The binder covers a patch of β-strands and short loops on a polymer-forming cytoskeletal protein from an Alphaproteobacteria bacterium. Here the strand edges offer backbone hydrogen bonds, and leucine and isoleucine side chains lie among charged neighbours.

Target sequence: MGAPERQKDTRRMLTVGADILLKGEIATCDRLVIEGKVDATLNDVVTVEIAESGSFKGNATIENAEISGLFEGDLVVRGRLVINATGKVRGKITYGEIEIARGGELTGEIKIISAAGTGYQTRGNREKSREEKEKVAA

Starting minibinder, 66 residues: SKYKEITLNLNIITPFHIEPKDGKVYITFSDEDWKKVLENPDEFKQPGAKVYFDEENKIVIIEFLD

Computed backbone of the complex, before any changes:
Amino acid sequence: MGAPERQKDTRRMLTVGADILLKGEIATCDRLVIEGKVDATLNDVVTVEIAESGSFKGNATIENAEISGLFEGDLVVRGRLVINATGKVRGKITYGEIEIARGGELTGEIKIISAAGTGYQTRGNREKSREEKEKVAA
Amino acid sequence: SKYKEITLNLNIITPFHIEPKDGKVYITFSDEDWKKVLENPDEFKQPGAKVYFDEENKIVIIEFLD
């Protein structure tokens, strides 16, 4: 009772094809390949690949990402974030390591996870609005 | 032109593929997960669509009524 199987390198892999708009939640996924459009929350996803044709909008907490299409929203990449030449990442972005190819874009609020485990970087922070929020004085 | 829009809660069941085919959406599952698919059929309901379960091939098919 100890004969291990071959390593299952495609276990819990999901491909979302072109012309699909998938909304909802995705959790417990080893590899997610996005060729269409995904508007979702990603939890416990290890690797995300966004193809040139693909886009993602929403919140994602993942280990590694390779982006050739569009990501928009809150992105936490605990390991390596790769933005290829056609890739565009916009929003609130936190990463461990990053590689951006010539032509790749990264815009918004950007934070690095440091080796000390607290990589706080607050450049271009525009959340210091003071009393700018008007209250309804009912 | 327009995307085939589906809403899924994939917290318990993860398919292999979600792909368009012949104007429908095909969602392919492993044999291991198929029992969970059949135990949770309402997770695949979509507004304005019929849902079919292909037991032999482990596929959920979503056909839009338009």

Every structure and binding outcome described here is computed, not measured.

The binder's first strand pairs with the target backbone from Asp19 to Ala27, and its second with target Thr15 and Gly17. Each mutant is made from the baseline, the best design so far, and compared with it. Residues belong to the binder unless assigned to the target.

## Tyr3Phe/Pro20Phe

Tyr3, in the loop before the first strand, rests against target Asp19, Ile20, Leu21 and Lys37, while Pro20 in the second strand meets target Ile20. With both changed to phenylalanine, binding is expected to fall sharply. The mutant cannot be placed reliably on the target, so the contacts do not show whether the lost hydroxyl or the added bulk matters more.

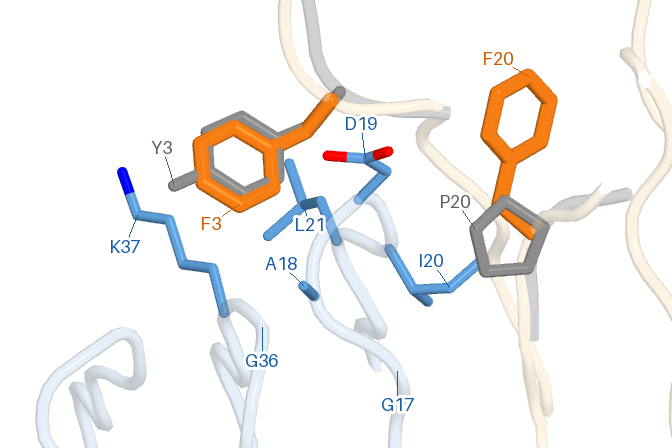
Tyr3Phe/Pro20Phe near target Asp19, Ile20, Leu21 and Lys37, with old side chains in gray, new ones in orange and target residues in blue. The close-ups each come from a single predicted structure, whose polar contacts are dashed; some don't hold up in repeat predictions, and the text doesn't count them.

## Asn11Asp

Asn11, just past the first strand, hydrogen-bonds to target Glu25 and lies against target Ala27. The predicted verdict on aspartate is strongly detrimental. Asp11 only grazes target Glu25, Ala27 and Thr28. Although similar in shape to asparagine, it lacks the amide donor and probably repels the glutamate.

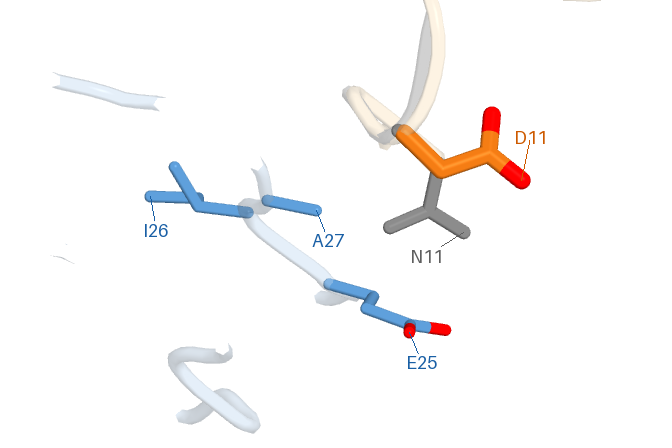
Asn11Asp beside target Glu25, Ile26 and Ala27.

## Asn9Ala/Glu32Gln

Asn9 in the first strand brushes target Glu25, and Glu32 in the helix has no lasting target contact. The double mutant is predicted to be strongly affinity-lowering. Ala9 still brushes the same glutamate, and Gln32 just reaches target Asp9. These faint contacts do not explain the loss.

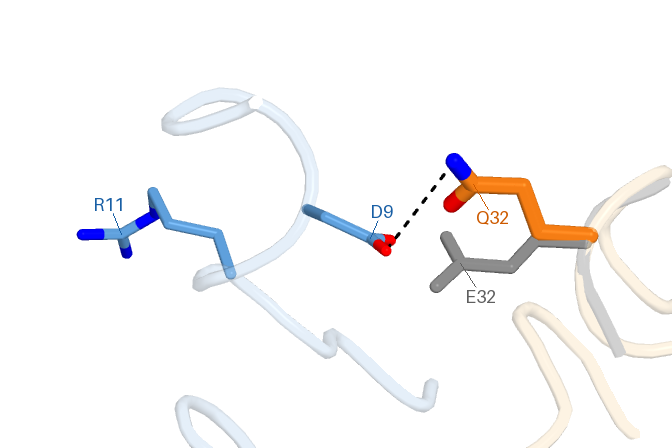
Glu32Gln with target Asp9 and Arg11.

## Ile6Leu/Pro15Phe

Ile6 pairs its backbone with target Leu21 and Lys23 and presses against target Leu22. Pro15, in the loop between the first two strands, sits on target Leu14. Predicted binding with these changes worsens greatly, and no dependable bound arrangement emerges. Losing isoleucine's strand-favoring β-branch or proline's rigidity could be responsible.

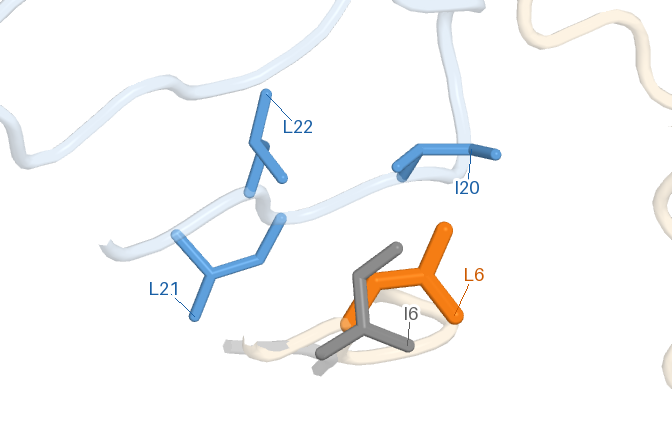
Ile6Leu beside target Ile20, Leu21 and Leu22.

## His17Leu

His17 in the second strand lies against target Thr15. Introduced here, leucine improves modelled binding, and this mutant becomes the baseline. Leu17 keeps the same partner, so the gain may reflect a better fit to the threonine methyl group, or the lower cost of shielding a nonpolar side chain from water.

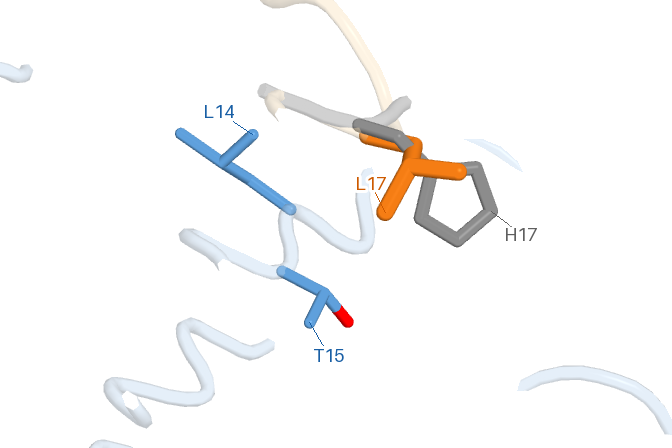
His17Leu beside target Leu14 and Thr15.

## Pro20Glu/Gly48Asn

Pro20 touches target Ile20, whereas Gly48, in a loop, makes no persistent contact. Once both are changed, binding is expected to increase, and both changes are carried forward.

Glu20 lies against target Asp19 despite their like charges, Asn48 stays off the interface, and Asp33 in the helix gains a salt bridge to target Arg12. A small repositioning that permits this bridge may outweigh the repulsion, but neither change can be credited alone.

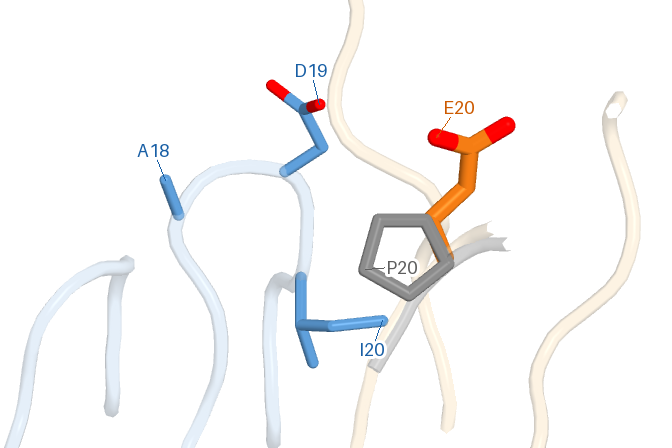
Pro20Glu near target Ala18, Asp19 and Ile20.

## Leu8His/Glu32His

Leu8 contacts target Leu22 and forms backbone hydrogen bonds with target Lys23 and Glu25, while Glu32 has no regular partner. The computed verdict on the two histidines is severely detrimental, and the binder's position becomes uncertain. A polar ring set against target Leu22 is the likelier cause, although it is not tested separately.

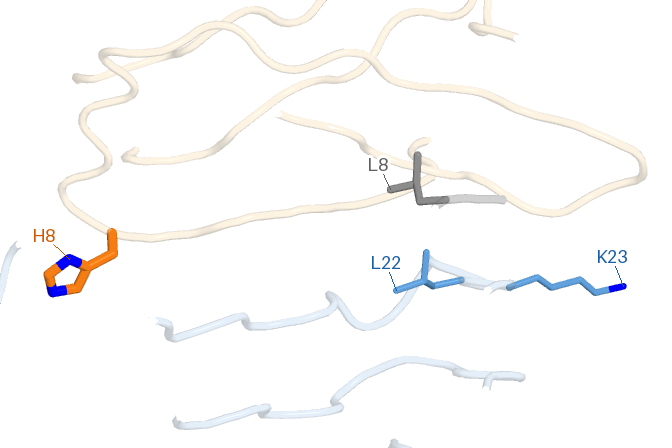
Leu8His, laid onto the baseline's pose, with target Leu22 and Lys23.

## Leu10Trp/Asp33Glu

Leu10 pairs with the backbone of target Glu25 and Ala27 and leans on target Ile26. Asp33 holds the bridge to target Arg12. The prediction classes this mutant as markedly affinity-lowering. Trp10 loses the backbone bonds and merely skims those three residues, and Glu33 loses the bridge. The indole may be too large to let the strands close, and the longer acid may misplace its charge.

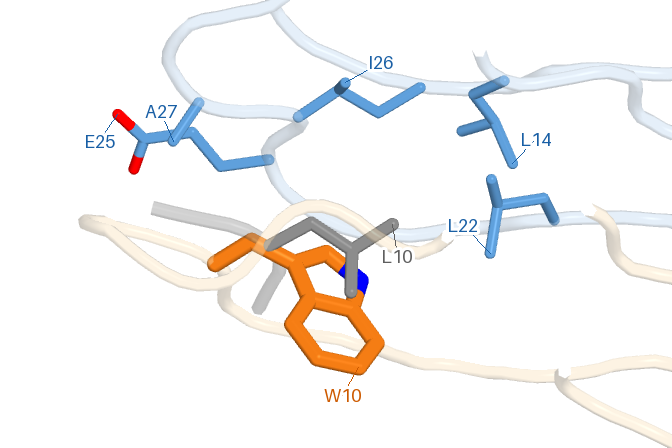
Leu10Trp among target Leu14, Leu22, Glu25, Ile26 and Ala27.

## Glu5Phe

Glu5 in the first strand lies across target Leu21 and Lys23, forming a salt bridge with the lysine. With phenylalanine, modelled binding worsens greatly. The ring touches both residues but cannot pair charges. Thr7 also leaves target Lys23 and Ile18 leaves target Leu22, although Ile6 gains target Ile20. Nonpolar contact apparently cannot make up for the salt bridge.

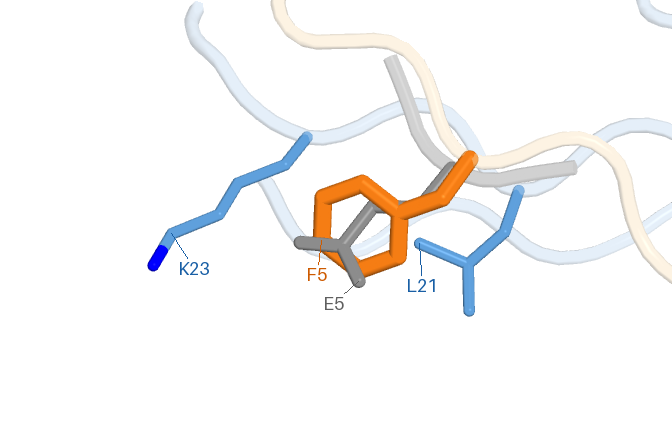
Glu5Phe beside target Leu21 and Lys23.

## Glu5Leu/Ile6Val

Glu5 bridges to target Lys23, and its neighbour Ile6 rests on target Leu22. Introduced together, leucine and valine are predicted to impair binding severely. Both keep their packing partners and Val6 keeps its backbone bonds, but the bridge disappears. So do Thr7's contact with target Lys23, Leu10's bond to target Ala27 and Asp33's bridge to target Arg12, which suggests a loosening well beyond the changed positions.

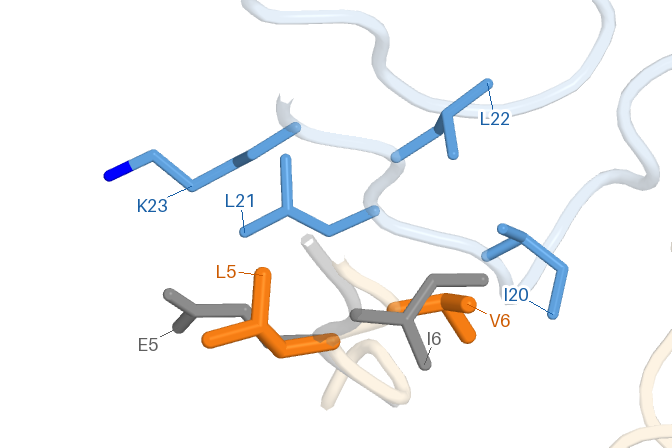
Glu5Leu/Ile6Val along target Ile20, Leu21, Leu22 and Lys23.

## Pro15Ala/Leu17Ala

Pro15 covers target Leu14, and Leu17 covers target Thr15. With alanine at both positions, binding is expected to decrease relative to the baseline. The alanines make only glancing contact with this target strand, probably because a methyl group is too short to fill either space.

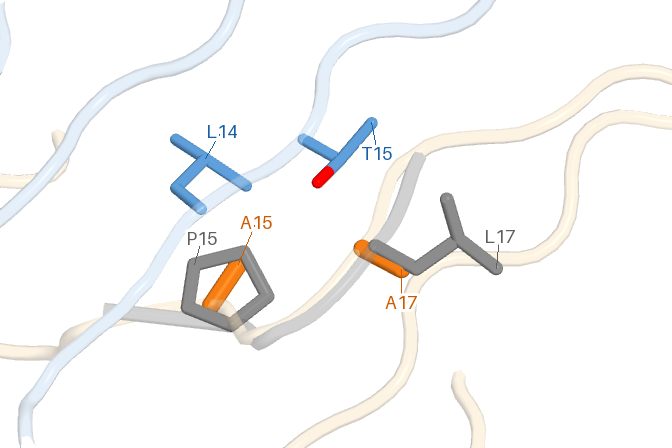
Pro15Ala/Leu17Ala beside target Leu14 and Thr15.

## Ile6Leu/Ile18Ala

Ile18 in the second strand nestles among target Leu14, Ile20 and Leu22, with backbone bonds to target Thr15 and Gly17. Ile6 also touches target Leu22. The predicted verdict is strongly detrimental, with no well-defined complex. Shortening Ile18 plausibly hollows out the hydrophobic cluster. However, both mutants containing Ile6Leu lose a reliable placement, so that change may contribute too.

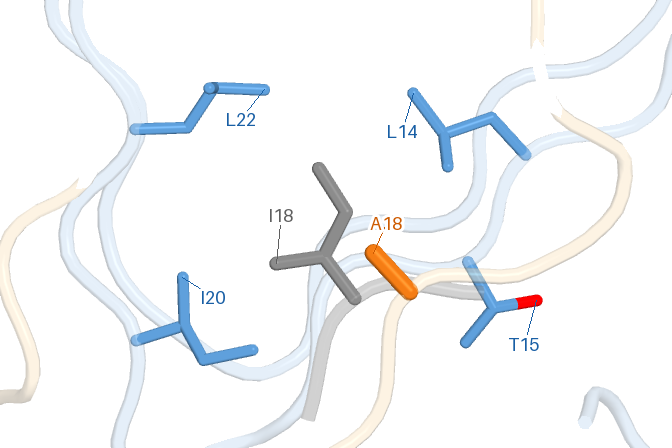
Ile18Ala among target Leu14, Thr15, Ile20 and Leu22.

## Tyr3Phe/Leu10Val

These changes flank the first strand's contacts, with Tyr3 against target Asp19, Ile20, Leu21 and Lys37, and Leu10 against target Ile26. The pair is computed to lower affinity substantially.

Phe3 loses target Leu21. Val10 still touches target Ile26 but gives up its backbone bond to target Ala27, which now bonds to Asn11, and Glu20 no longer rests on target Asp19. Both ends of the strand may be seated less well, though the two effects cannot be separated.

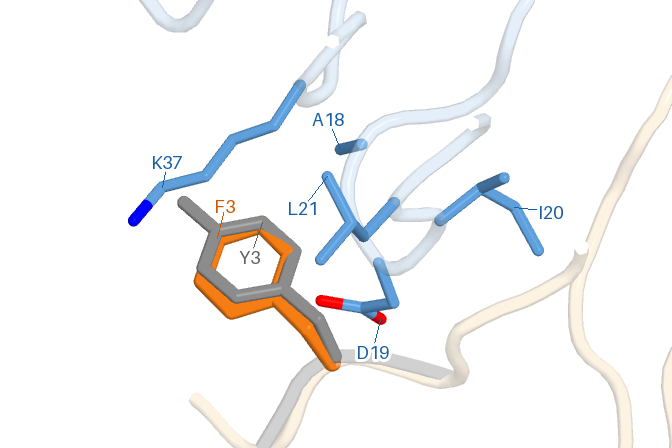
Tyr3Phe near target Asp19, Ile20, Leu21 and Lys37.

## Glu5Leu

Glu5, the salt-bridge partner of target Lys23, now changes to leucine alone. Predicted binding worsens. Leu5 keeps contact with target Leu21 and Lys23 without the bridge. Ile6 gains target Ile20 and Thr14 gains target Leu14, while Ile18 loses target Leu22.

Two different nonpolar replacements thus point to the value of the charge. The loss is smaller than with Glu5Leu/Ile6Val, implying that Val6 adds a cost of its own, at least beside Leu5.

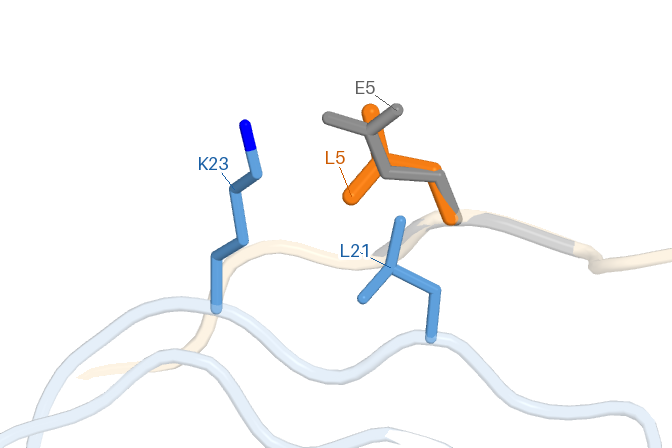
Glu5Leu beside target Leu21 and Lys23.

## Thr14Ile/Phe16Gln

Thr14, in the loop between the strands, touches target Arg12 and Cys29 and hydrogen-bonds to the backbone of target Thr28. Phe16 pairs its backbone with target Thr15. Introduced together, the changes improve predicted binding, and both enter the baseline.

Gln16 preserves the backbone pairing. Ile14 loses the hydrogen bond and only lightly touches target Arg12, Leu14 and Ile26 through Cys29. The contacts do not account for the gain or reveal which change provides it.

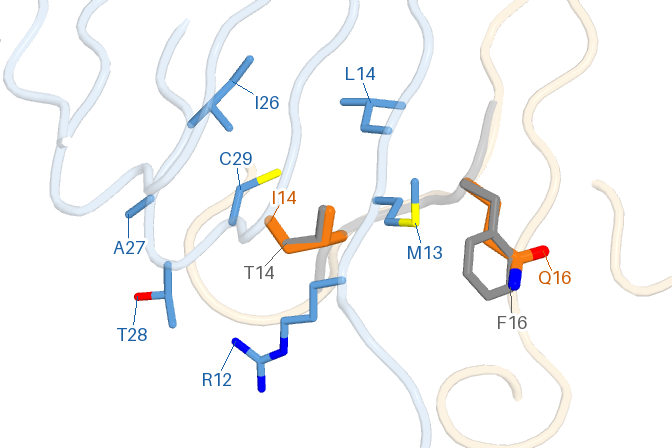
Thr14Ile/Phe16Gln with target Arg12 to Leu14 and Ile26 to Cys29.

## Asn9Gln

Asn9 makes marginal contact with target Glu25. With glutamine in its place, binding is expected to stay about level, and the baseline keeps Asn9. The longer amide only brushes target Gly24 and Glu25, which fits a conservative change at the margin of the interface.

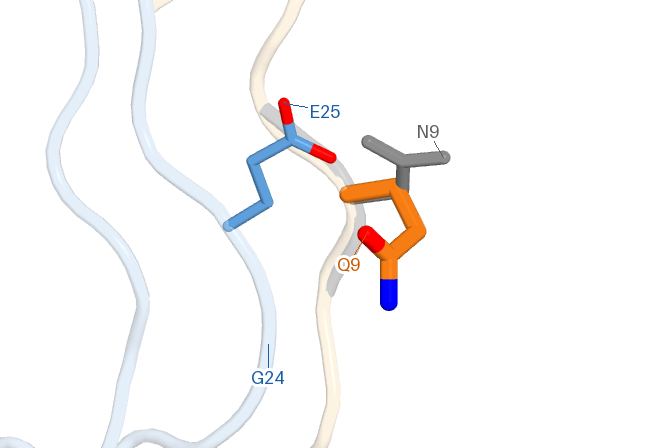
Asn9Gln near target Gly24 and Glu25.

## Ile14Phe/Pro15Val

Ile14 sits loosely near target Arg12, Leu14 and Ile26 through Cys29, while Pro15 rests on target Leu14. The modelled verdict on this pair is strongly detrimental. Phe14 nevertheless settles against target Arg12, Met13, Leu14 and Cys29, and Val15 retains target Leu14, but Asn11 loses target Glu25. The larger ring or the missing proline may reshape the loop at a cost that closer packing does not repay.

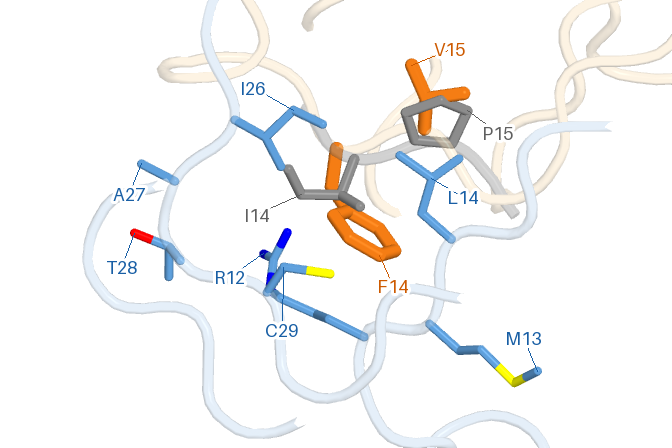
Ile14Phe/Pro15Val near target Arg12, Met13, Leu14 and Cys29.

## Asn11Ala/Glu20Arg

In this baseline Asn11 lies against target Glu25, and Glu20 is close to the like-charged target Asp19. The mutant is predicted to lower affinity greatly and is set aside. Arg20 removes the repulsion and contacts target Asp19, whereas Ala11 scarcely reaches target Glu25 and Ala27. Given the result for Asn11Asp, loss of the amide is a plausible cause, but the arginine may also be unfavorable.

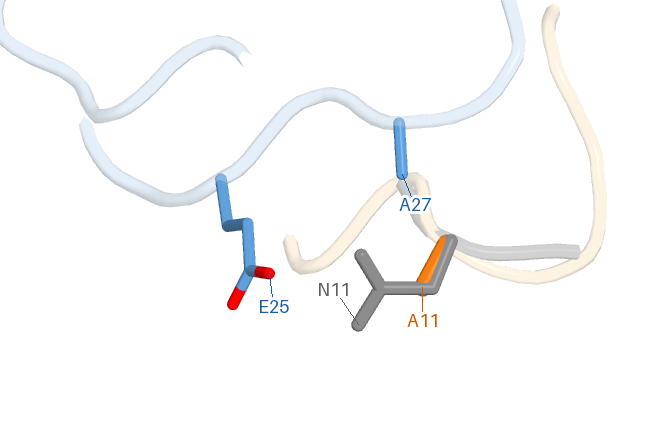
Asn11Ala beside target Glu25 and Ala27.

## What the target asks of a binder

The best design is Thr14Ile/Phe16Gln/His17Leu/Pro20Glu/Gly48Asn. It is predicted to bind far better than the starting design, and its interface is modelled with confidence.

Final sequence: SKYKEITLNLNIIIPQLIEEKDGKVYITFSDEDWKKVLENPDEFKQPNAKVYFDEENKIVIIEFLD

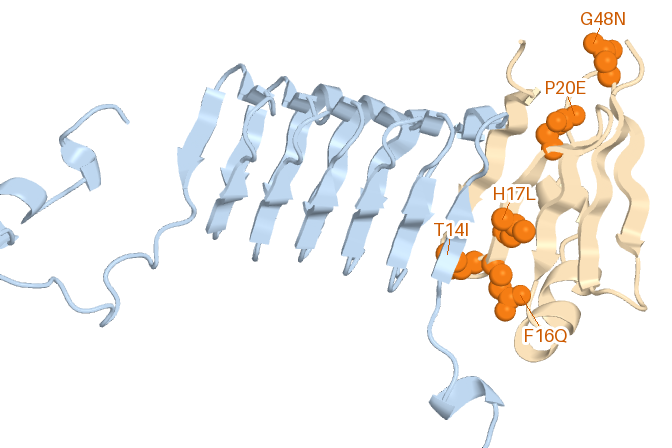
The whole final complex, with the target in pale blue, the binder in pale orange and side chains that differ from the start as orange spheres.

The predictions favor two strands paired with the target backbone, through binder positions 4, 6, 8 and 10 in one and 16 and 18 in the other. They favor aliphatic side chains of matching size, with Ile6, Leu8, Leu10, Ile18 and Val25 covering target Leu14, Ile20, Leu22 and Ile26. Around this core, the preferred residues are tyrosine at 3, glutamate at 5 for target Lys23, asparagine at 11 for target Glu25, proline at 15 for target Leu14 and leucine at 17 for target Thr15. Single changes support the choices at 5, 11 and 17, whereas Ile14 with Gln16, and Glu20 with Asn48, are favored only as pairs.

The predictions argue against a nonpolar residue at 5 or an acid at 11. Less directly, the double mutants warn against shrinking, enlarging or adding polarity to the aliphatic core, and against replacing Pro15. Extra packing or a better charge match at one position is not favored when established contacts are lost at another.